Side-chain changes in a minibinder for a KTSC domain-containing protein

A tyrosine stood at the heart of the modelled site on the target, a KTSC domain-containing protein from Comamonadaceae, offering both an aromatic ring for packing and a hydroxyl for hydrogen bonding. All structures and binding effects described here were computed, not measured.

Target sequence: MPRQFTAPAALSDKPYVAIQAINVESNQVATIGYDAATKTLALTFTRGPGHVYHYPNVEPELHAEFMAAESKGKFFGEHIKPLPFDKFPARTNATTRSGGEATA

Starting binder, 88 residues: SSSSEDEDEAISEVWLHDEVSDYREKIKAGGKSTGELKKELFDKLLSDAKDVAKQNKKAIIKSLKKVKEAFPEFAKVFDKVIKEVEKL

Co-folded model of the target and the binder:
């Protein structure tokens, strides 16, 4: 089945596995989560349709650096944005119960 | 510090792509007319871009111009949004 080479990244058809995430202090990153067992970083943004981004193959050290970064947005642009990812529709049942306010 | 301008651009490119891609798919699905969907997209993009522009007008304009290149069918919508944001 051909994919449109002009189309942006499609939503993943992989099973969604929820990753516990927290709200972060940033004007454009809404939530960050990490599952050490699968080495998967999860994040959402404050604007747009609320898609959940899963970045597989993220070492725990990179996640710790991201959480410690003074600017989450700068770190994202430099270190996370270039990485391969799976993208999922917005969710309400995986992240909101542990992080207080979260709509991702 | 001035580094926030580059950060907003990088992140804005991501969610702008997502938002506009949803509308490209809605047009393919054929439920609403293309004209209706373009108006909805214009309203949504302008609202979000004005929010970002409160803190970083240059970054959101740069992101809009970059994302426009990926969606030539929406070029007029992007141009209208950019024009409105430039007035702020």
């Amino acid at each position: 089945m051909p994919r449109q080479f002009t189309a942006p990244a499609a939503l993943s058809d992989k099973p969604y596995v929820a990753i516990q995430a927290i709200n972060v202090e940033s004007n454009q990153v809404a939530t960050i989560g990490y599952d050490a067992a699968t080495k998967t970083l999860a994040l959402t943004f404050t604007r747009g349709p609320g898609h959940v981004y899963h970045y597989p193959n993220v070492e725990p050290e990179l996640h710790a650096e991201f959480m410690a970064a003074e600017s989450k947005g700068k770190f994202f642009g430099e270190h996370i944005k270039p990485l391969p990812f799976d993208k999922f529709p917005a969710r309400t049942n995986a992240t909101t119960r542990s992080g207080g306010e979260a709509t991702a | 510090s001035s580094s926030s301008e580059d950060e907003d651009e990088a992140i804005s490119e991501v969610w702008l792509h997502d938002e506009v891609s949803d509308y490209r798919e809605k047009i393919k699905a054929g439920g609403k007319s293309t004209g209706e969907l373009k108006k909805e997209l214009f309203d949504k993009l302008l609202s979000d871009a004005k929010d970002v522009a409160k803190q970083n007008k240059k970054a959101i304009i740069k992101s809009l111009k970059k994302v426009k290149e990926a969606f030539p069918e929406f070029a007029k919508v992007f141009d209208k949004v950019i024009k409105e944001v430039e007035k702020l």

The binder's first helix laid Ile11, Val14 and Trp15 around the target's Phe45, while its Val14 and Asp18 reached that tyrosine, Tyr53. The second helix met the target's loop residues Asn27 and Arg47. Each mutant was made from the current lead, the best binder up to that point, beginning with this design.

The first mutant had histidine in place of Val52, a second-helix residue that rested against the target's Arg47. With this mutation, predicted affinity held about level, and the current lead was kept. Histidine also lay against Arg47, which suggested room for either side chain, although the binder's Ser12 and Trp15 lost hydrogen bonds to the target's Gln28.

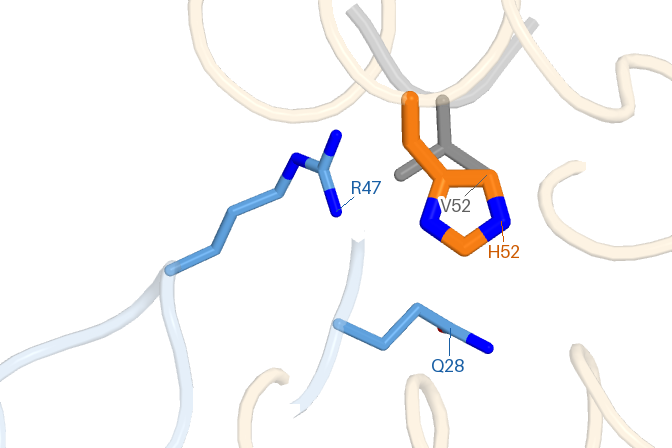
Histidine (orange) in place of Val52 (gray), with the target's Gln28 and Arg47 in blue. Throughout, dashed lines are the polar contacts of just the one model drawn; the text follows the consensus of the predictions, so the two can differ.

Tyrosine was tried in place of Ser12, which hydrogen-bonded from the first helix to the target's Gln28. The computed effect on affinity was detrimental, and serine stayed. The complex could not be modelled reliably, so crowding by the large ring was only a possible explanation.

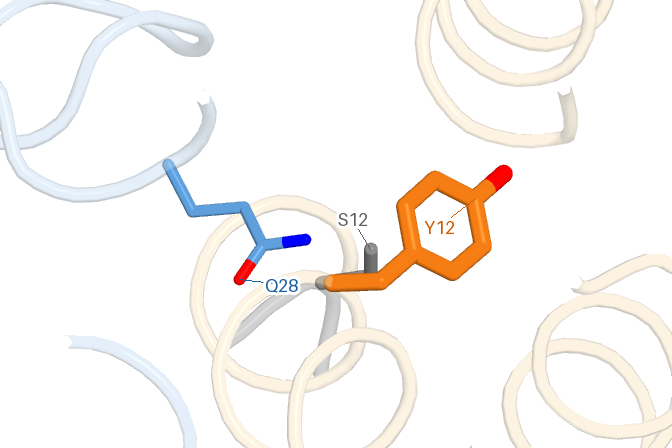
Tyrosine in place of Ser12, with the target's Gln28.

Next came threonine in place of Asp18, a first-helix residue that touched the target's Pro49 and His51, hydrogen-bonded to Tyr53 and formed a salt bridge with Lys87. The mutation greatly weakened predicted binding and was dropped. No dependable bound arrangement emerged. Threonine, neutral and branched near the backbone, presumably could not replace a carboxylate serving two polar partners.

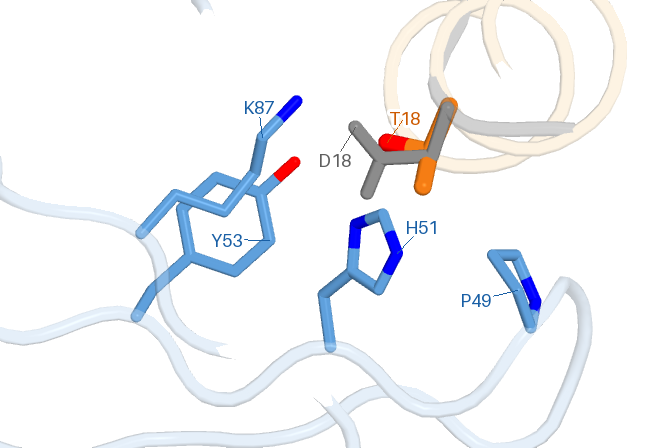
Threonine in place of Asp18, overlaid on the earlier design's pose, with the target's Pro49, His51, Tyr53 and Lys87.

A double mutant carried valine in place of Ile11 and histidine in place of Gln55. Ile11 had nestled among the target's Gln28, Phe45, Gly73 and Phe76, while Gln55, on the second helix, hydrogen-bonded to the target's Asn27. The modelled interface was likely better, and this mutant became the current lead. Valine kept the same neighbours, whereas histidine only grazed Asn27. The smaller hydrophobic side chain may have fitted more comfortably, but neither mutation was tested alone.

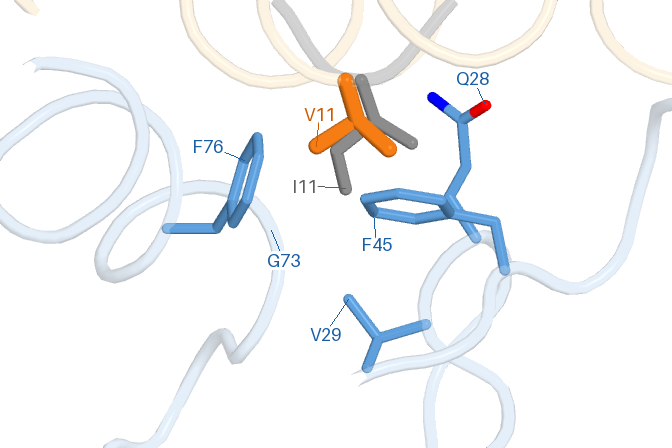
Valine in place of Ile11, with the target's Gln28, Val29, Phe45, Gly73 and Phe76.

Lysine in place of Glu19 was paired with alanine in place of Asp51. Glu19, on the first helix, had touched the target's Gly48, and Asp51, on the second, had formed a salt bridge with the target's Arg47. The pair was a predicted loss for binding and was set aside. Lysine still met Gly48, but alanine scarcely reached Arg47, and the binder's Val11, Ser12 and Trp15 also lost contacts. The missing salt bridge was a plausible cause, though the lysine may have contributed.

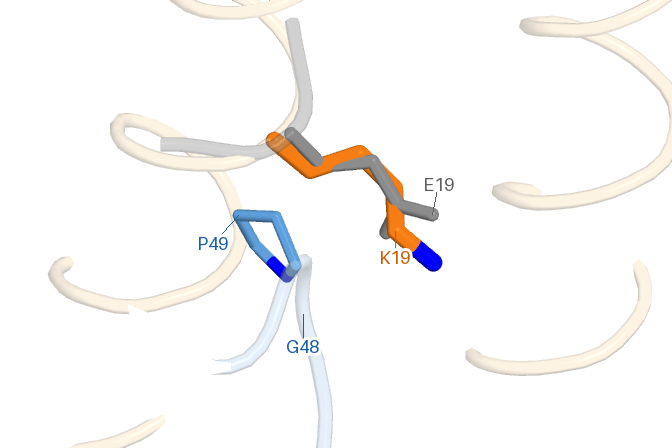
Lysine in place of Glu19, with the target's Gly48 and Pro49.

Another mutant had alanine in place of His17, which leaned from the first helix onto the target's Pro8. This produced essentially unaltered binding in the model, and histidine was retained. Alanine still touched Pro8, now joined by the binder's Phe71, so the imidazole ring seemed dispensable.

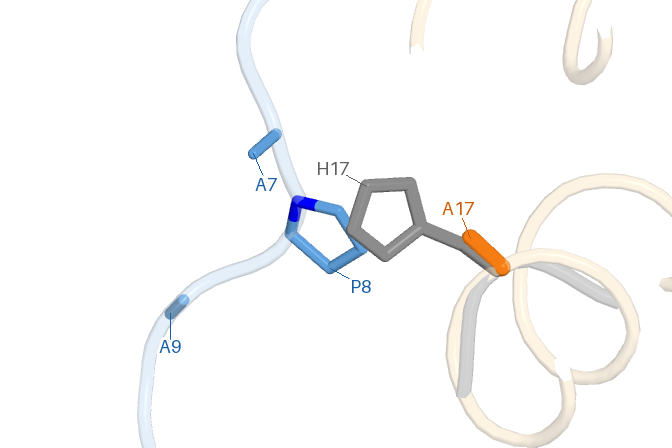
Alanine in place of His17, with the target's Ala7, Pro8 and Ala9.

Arginine was then put in place of Glu19, beside the target's Gly48. Expected affinity stayed about where it was, and the current lead stood. Arginine kept the Gly48 contact. Tolerance of this charge reversal hinted that the earlier loss with lysine here owed more to the removal of the binder's Asp51.

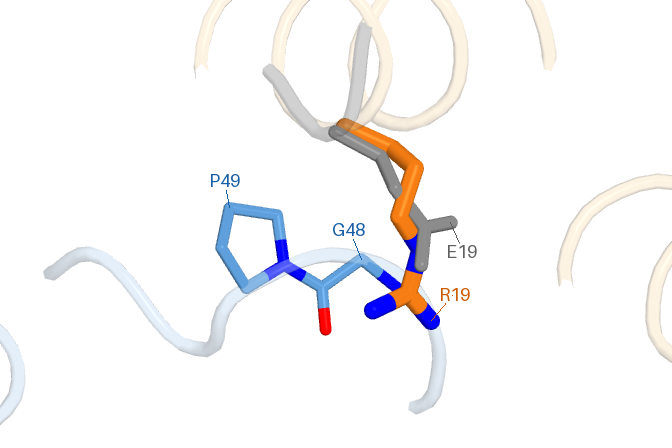
Arginine in place of Glu19, with the target's Gly48 and Pro49.

Glutamate in place of Asp18 came together with asparagine in place of Asp22, one helical turn along. Both aspartates had touched the target's Pro49, and Asp18 also bonded to its His51, Tyr53 and Lys87. The predicted effect was detrimental, and neither mutation was kept. The binder shifted: glutamate held Tyr53 and Lys87 but lost His51, asparagine made no lasting contact, and the binder's Val14 and Trp15 lost some packing. The longer acid may have displaced the helix, although the two effects could not be separated.

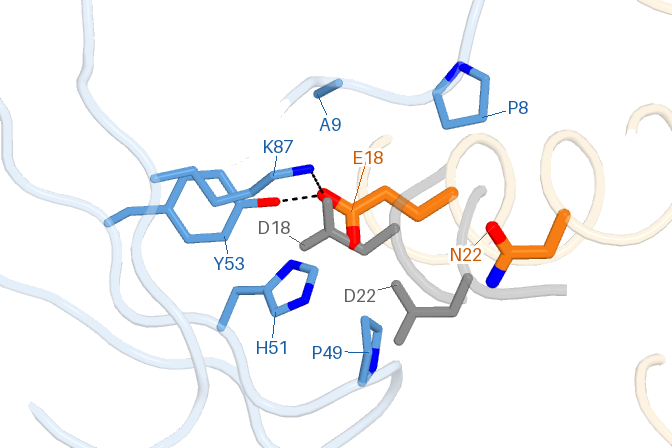
Glutamate in place of Asp18 and asparagine in place of Asp22, with target residues including Pro49, His51, Tyr53 and Lys87.

Isoleucine was tested in place of Asp8, which lay early in the first helix and made a backbone hydrogen bond with the target's Gln28. The mutation strengthened computed binding and entered the current lead. Isoleucine merely brushed Gln28, and the binder's Ser12 and Trp15 lost their hydrogen bonds to that residue, while its Glu19 gained contact with the target's Pro49. These contacts did not readily explain the gain.

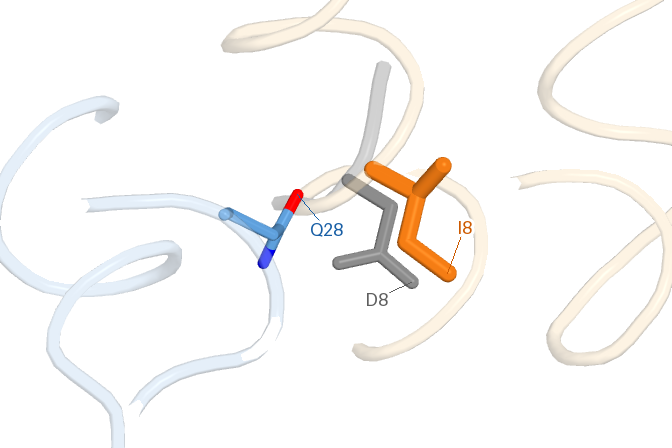
Isoleucine in place of Asp8, with the target's Gln28.

The next mutant had glutamine in place of Asp18, the partner of the target's Pro49, His51, Tyr53 and Lys87. Its modelled interface was likely far worse than that of the current lead, and it was discarded. The binder could not be placed with confidence. Glutamine can form hydrogen bonds, but its extra length and lack of charge probably suited this polar cluster poorly.

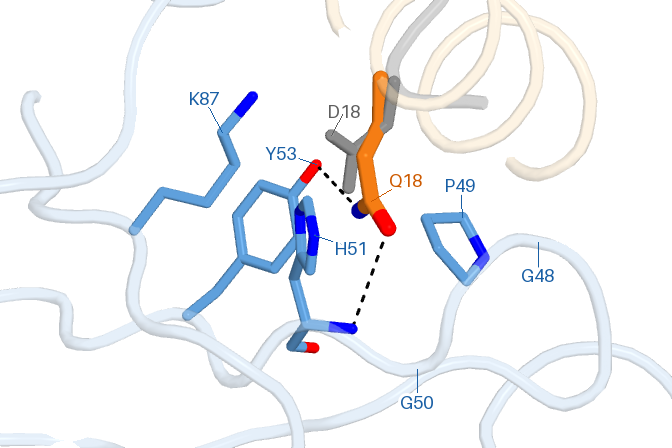
Glutamine in place of Asp18, with target residues including Pro49, His51, Tyr53 and Lys87.

On the second helix, asparagine in place of Lys44 was combined with tryptophan in place of Asp48. Lys44 had made no persistent target contact, and Asp48 had only skimmed the target's Arg47 and Gly48. The combination was a large predicted loss and went no further. With no trustworthy model of the complex, the cause remained open: bulk beside the target loop, a disturbed binder helix, or both.

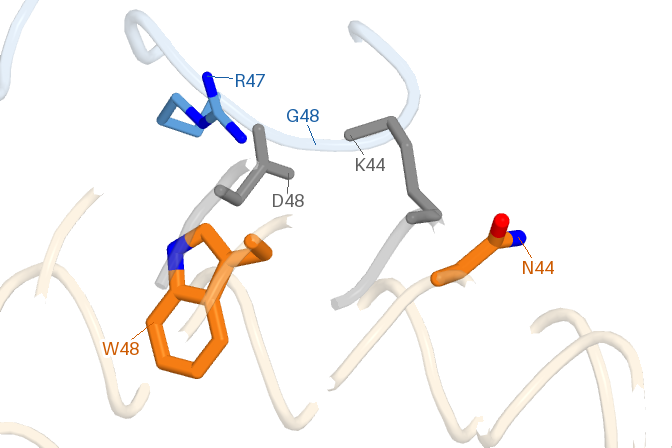
Tryptophan in place of Asp48 and asparagine in place of Lys44, with the target's Arg47 and Gly48.

Threonine was introduced in place of Glu13, which formed a salt bridge from the first helix to the target's Lys81. The result was tighter predicted binding, and the mutant became the current lead. Threonine hydrogen-bonded to Lys81, and the binder's Asp22 settled against the target's Pro49. A salt bridge between flexible side chains often yields little net energy, so a short polar residue may have engaged the lysine at lower cost.

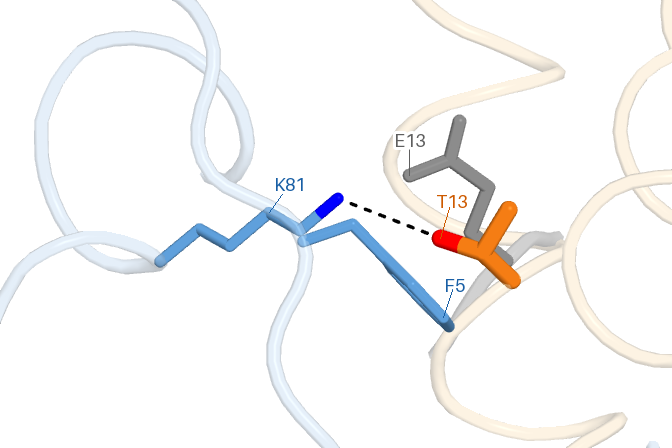
Threonine in place of Glu13, with the target's Phe5 and Lys81.

Serine followed in place of Asp18, which still touched the target's Pro49 and bonded to its His51, Tyr53 and Lys87. With serine in the binder, computed affinity fell sharply, and aspartate stayed. The bound position was uncertain. Because serine is small and unbranched, bulk alone seemed unlikely to explain the losses here; the three neutral replacements all lacked the carboxylate.

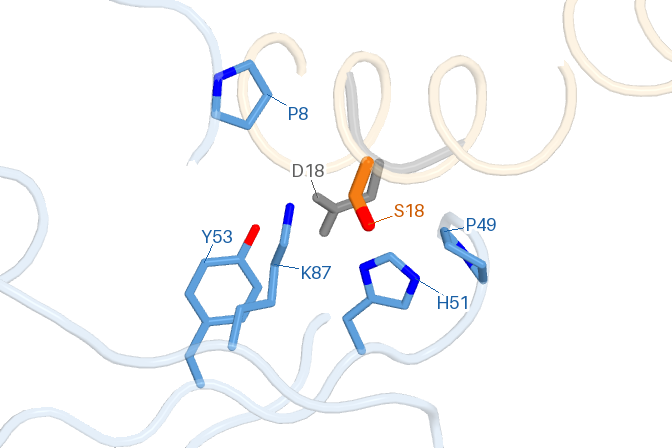
Serine in place of Asp18, overlaid on the earlier design's pose, with the target's Pro8, Pro49, His51, Tyr53 and Lys87.

Phenylalanine was tried in place of Val14, which sat among the target's Phe45, Tyr53, Phe76 and Lys81. The expected effect on affinity was severely detrimental, and valine was retained. The ring kept those neighbours and reached the target's Phe85, but the binder's Ala10 and Thr13 lost hydrogen bonds to Lys81, and its Val11 left the target's Gly73. The larger side chain probably propped the helix away from the surface.

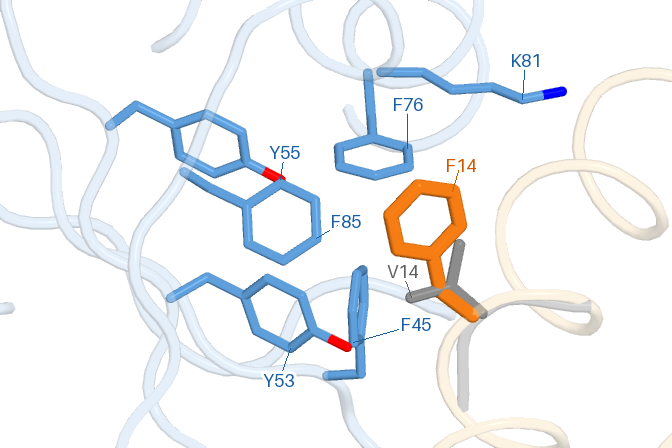
Phenylalanine in place of Val14, with target residues including Phe45, Tyr53, Phe76, Lys81 and Phe85.

Glycine was put in place of Glu7, which lay against the target's Lys74 from the loop before the first helix. The mutation strengthened modelled binding and joined the current lead. Glycine itself made only glancing contacts, but the binder's Asp6 and Ile8 gained backbone hydrogen bonds to the target's Gln28, and Ile8 now pressed against it. Added backbone freedom may have allowed this approach, outweighing a lost contact between the binder's Trp15 and the target's Phe45.

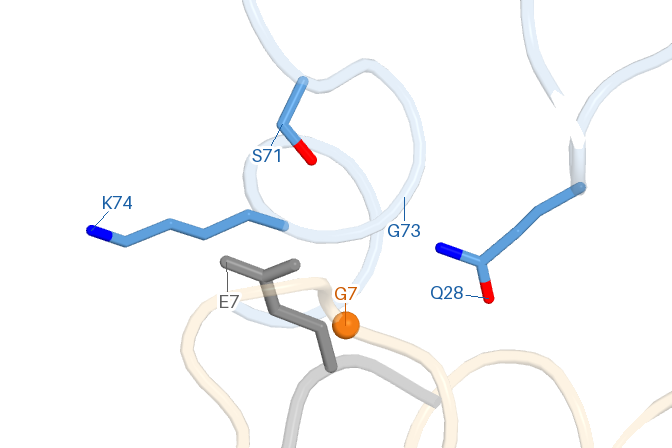
Glycine in place of Glu7, with the target's Gln28, Ser71, Gly73 and Lys74.

Tryptophan in place of Asp48 was then tested alone, with the aspartate now resting on the target's Arg47. The predicted interface was likely worse than that of the current lead, which was kept. Tryptophan also met Arg47, but the binder's Asp6 and Ile8 lost their backbone bonds to the target's Gln28, and its Asp22 lost a hydrogen bond to the target's His51. A small acid probably suited the arginine better, and the ring may explain part of the earlier double mutant's loss.

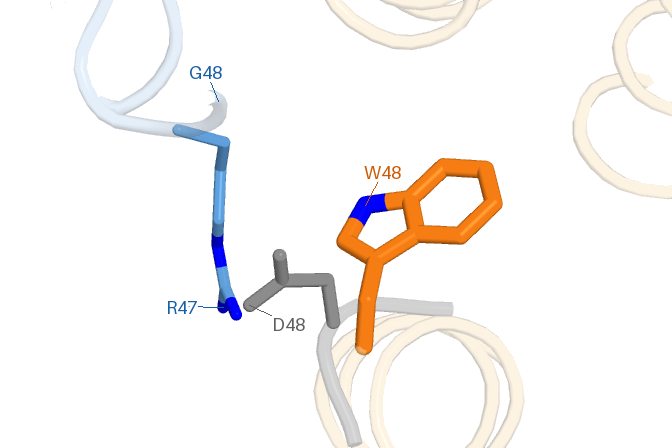
Tryptophan in place of Asp48, with the target's Arg47 and Gly48.

The best design thus carried Gly7, Ile8, Val11, Thr13 and His55. It was predicted to bind far better than the start, with a confidently modelled interface.

Final sequence: SSSSEDGIEAVSTVWLHDEVSDYREKIKAGGKSTGELKKELFDKLLSDAKDVAKHNKKAIIKSLKKVKEAFPEFAKVFDKVIKEVEKL

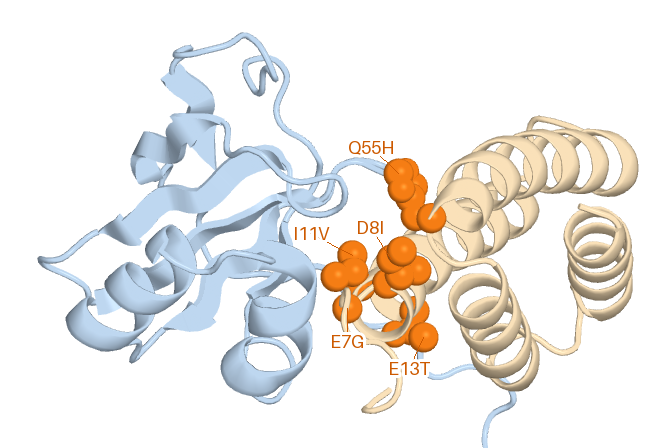
The final complex, with the target pale blue, the binder pale orange and side chains that differ from the start as orange spheres.

Taken together, the predictions favored aspartate at binder position 18, facing the target's His51, Tyr53 and Lys87, and compact hydrophobic residues at positions 11 and 14, against the target's Phe45 and Phe76. They also favored threonine at 13 beside the target's Lys81, and glycine at 7 with isoleucine at 8 near its Gln28. Around the target's Arg47, the best binder kept Trp15, which was never varied, and acids at 48 and 51, though the case for 51 was indirect. Binder positions 17, 19 and 52 tolerated the single mutations tried. The changes to avoid were a neutral residue, and possibly a longer acid, at 18, and large aromatic rings at 12, 14 and 48.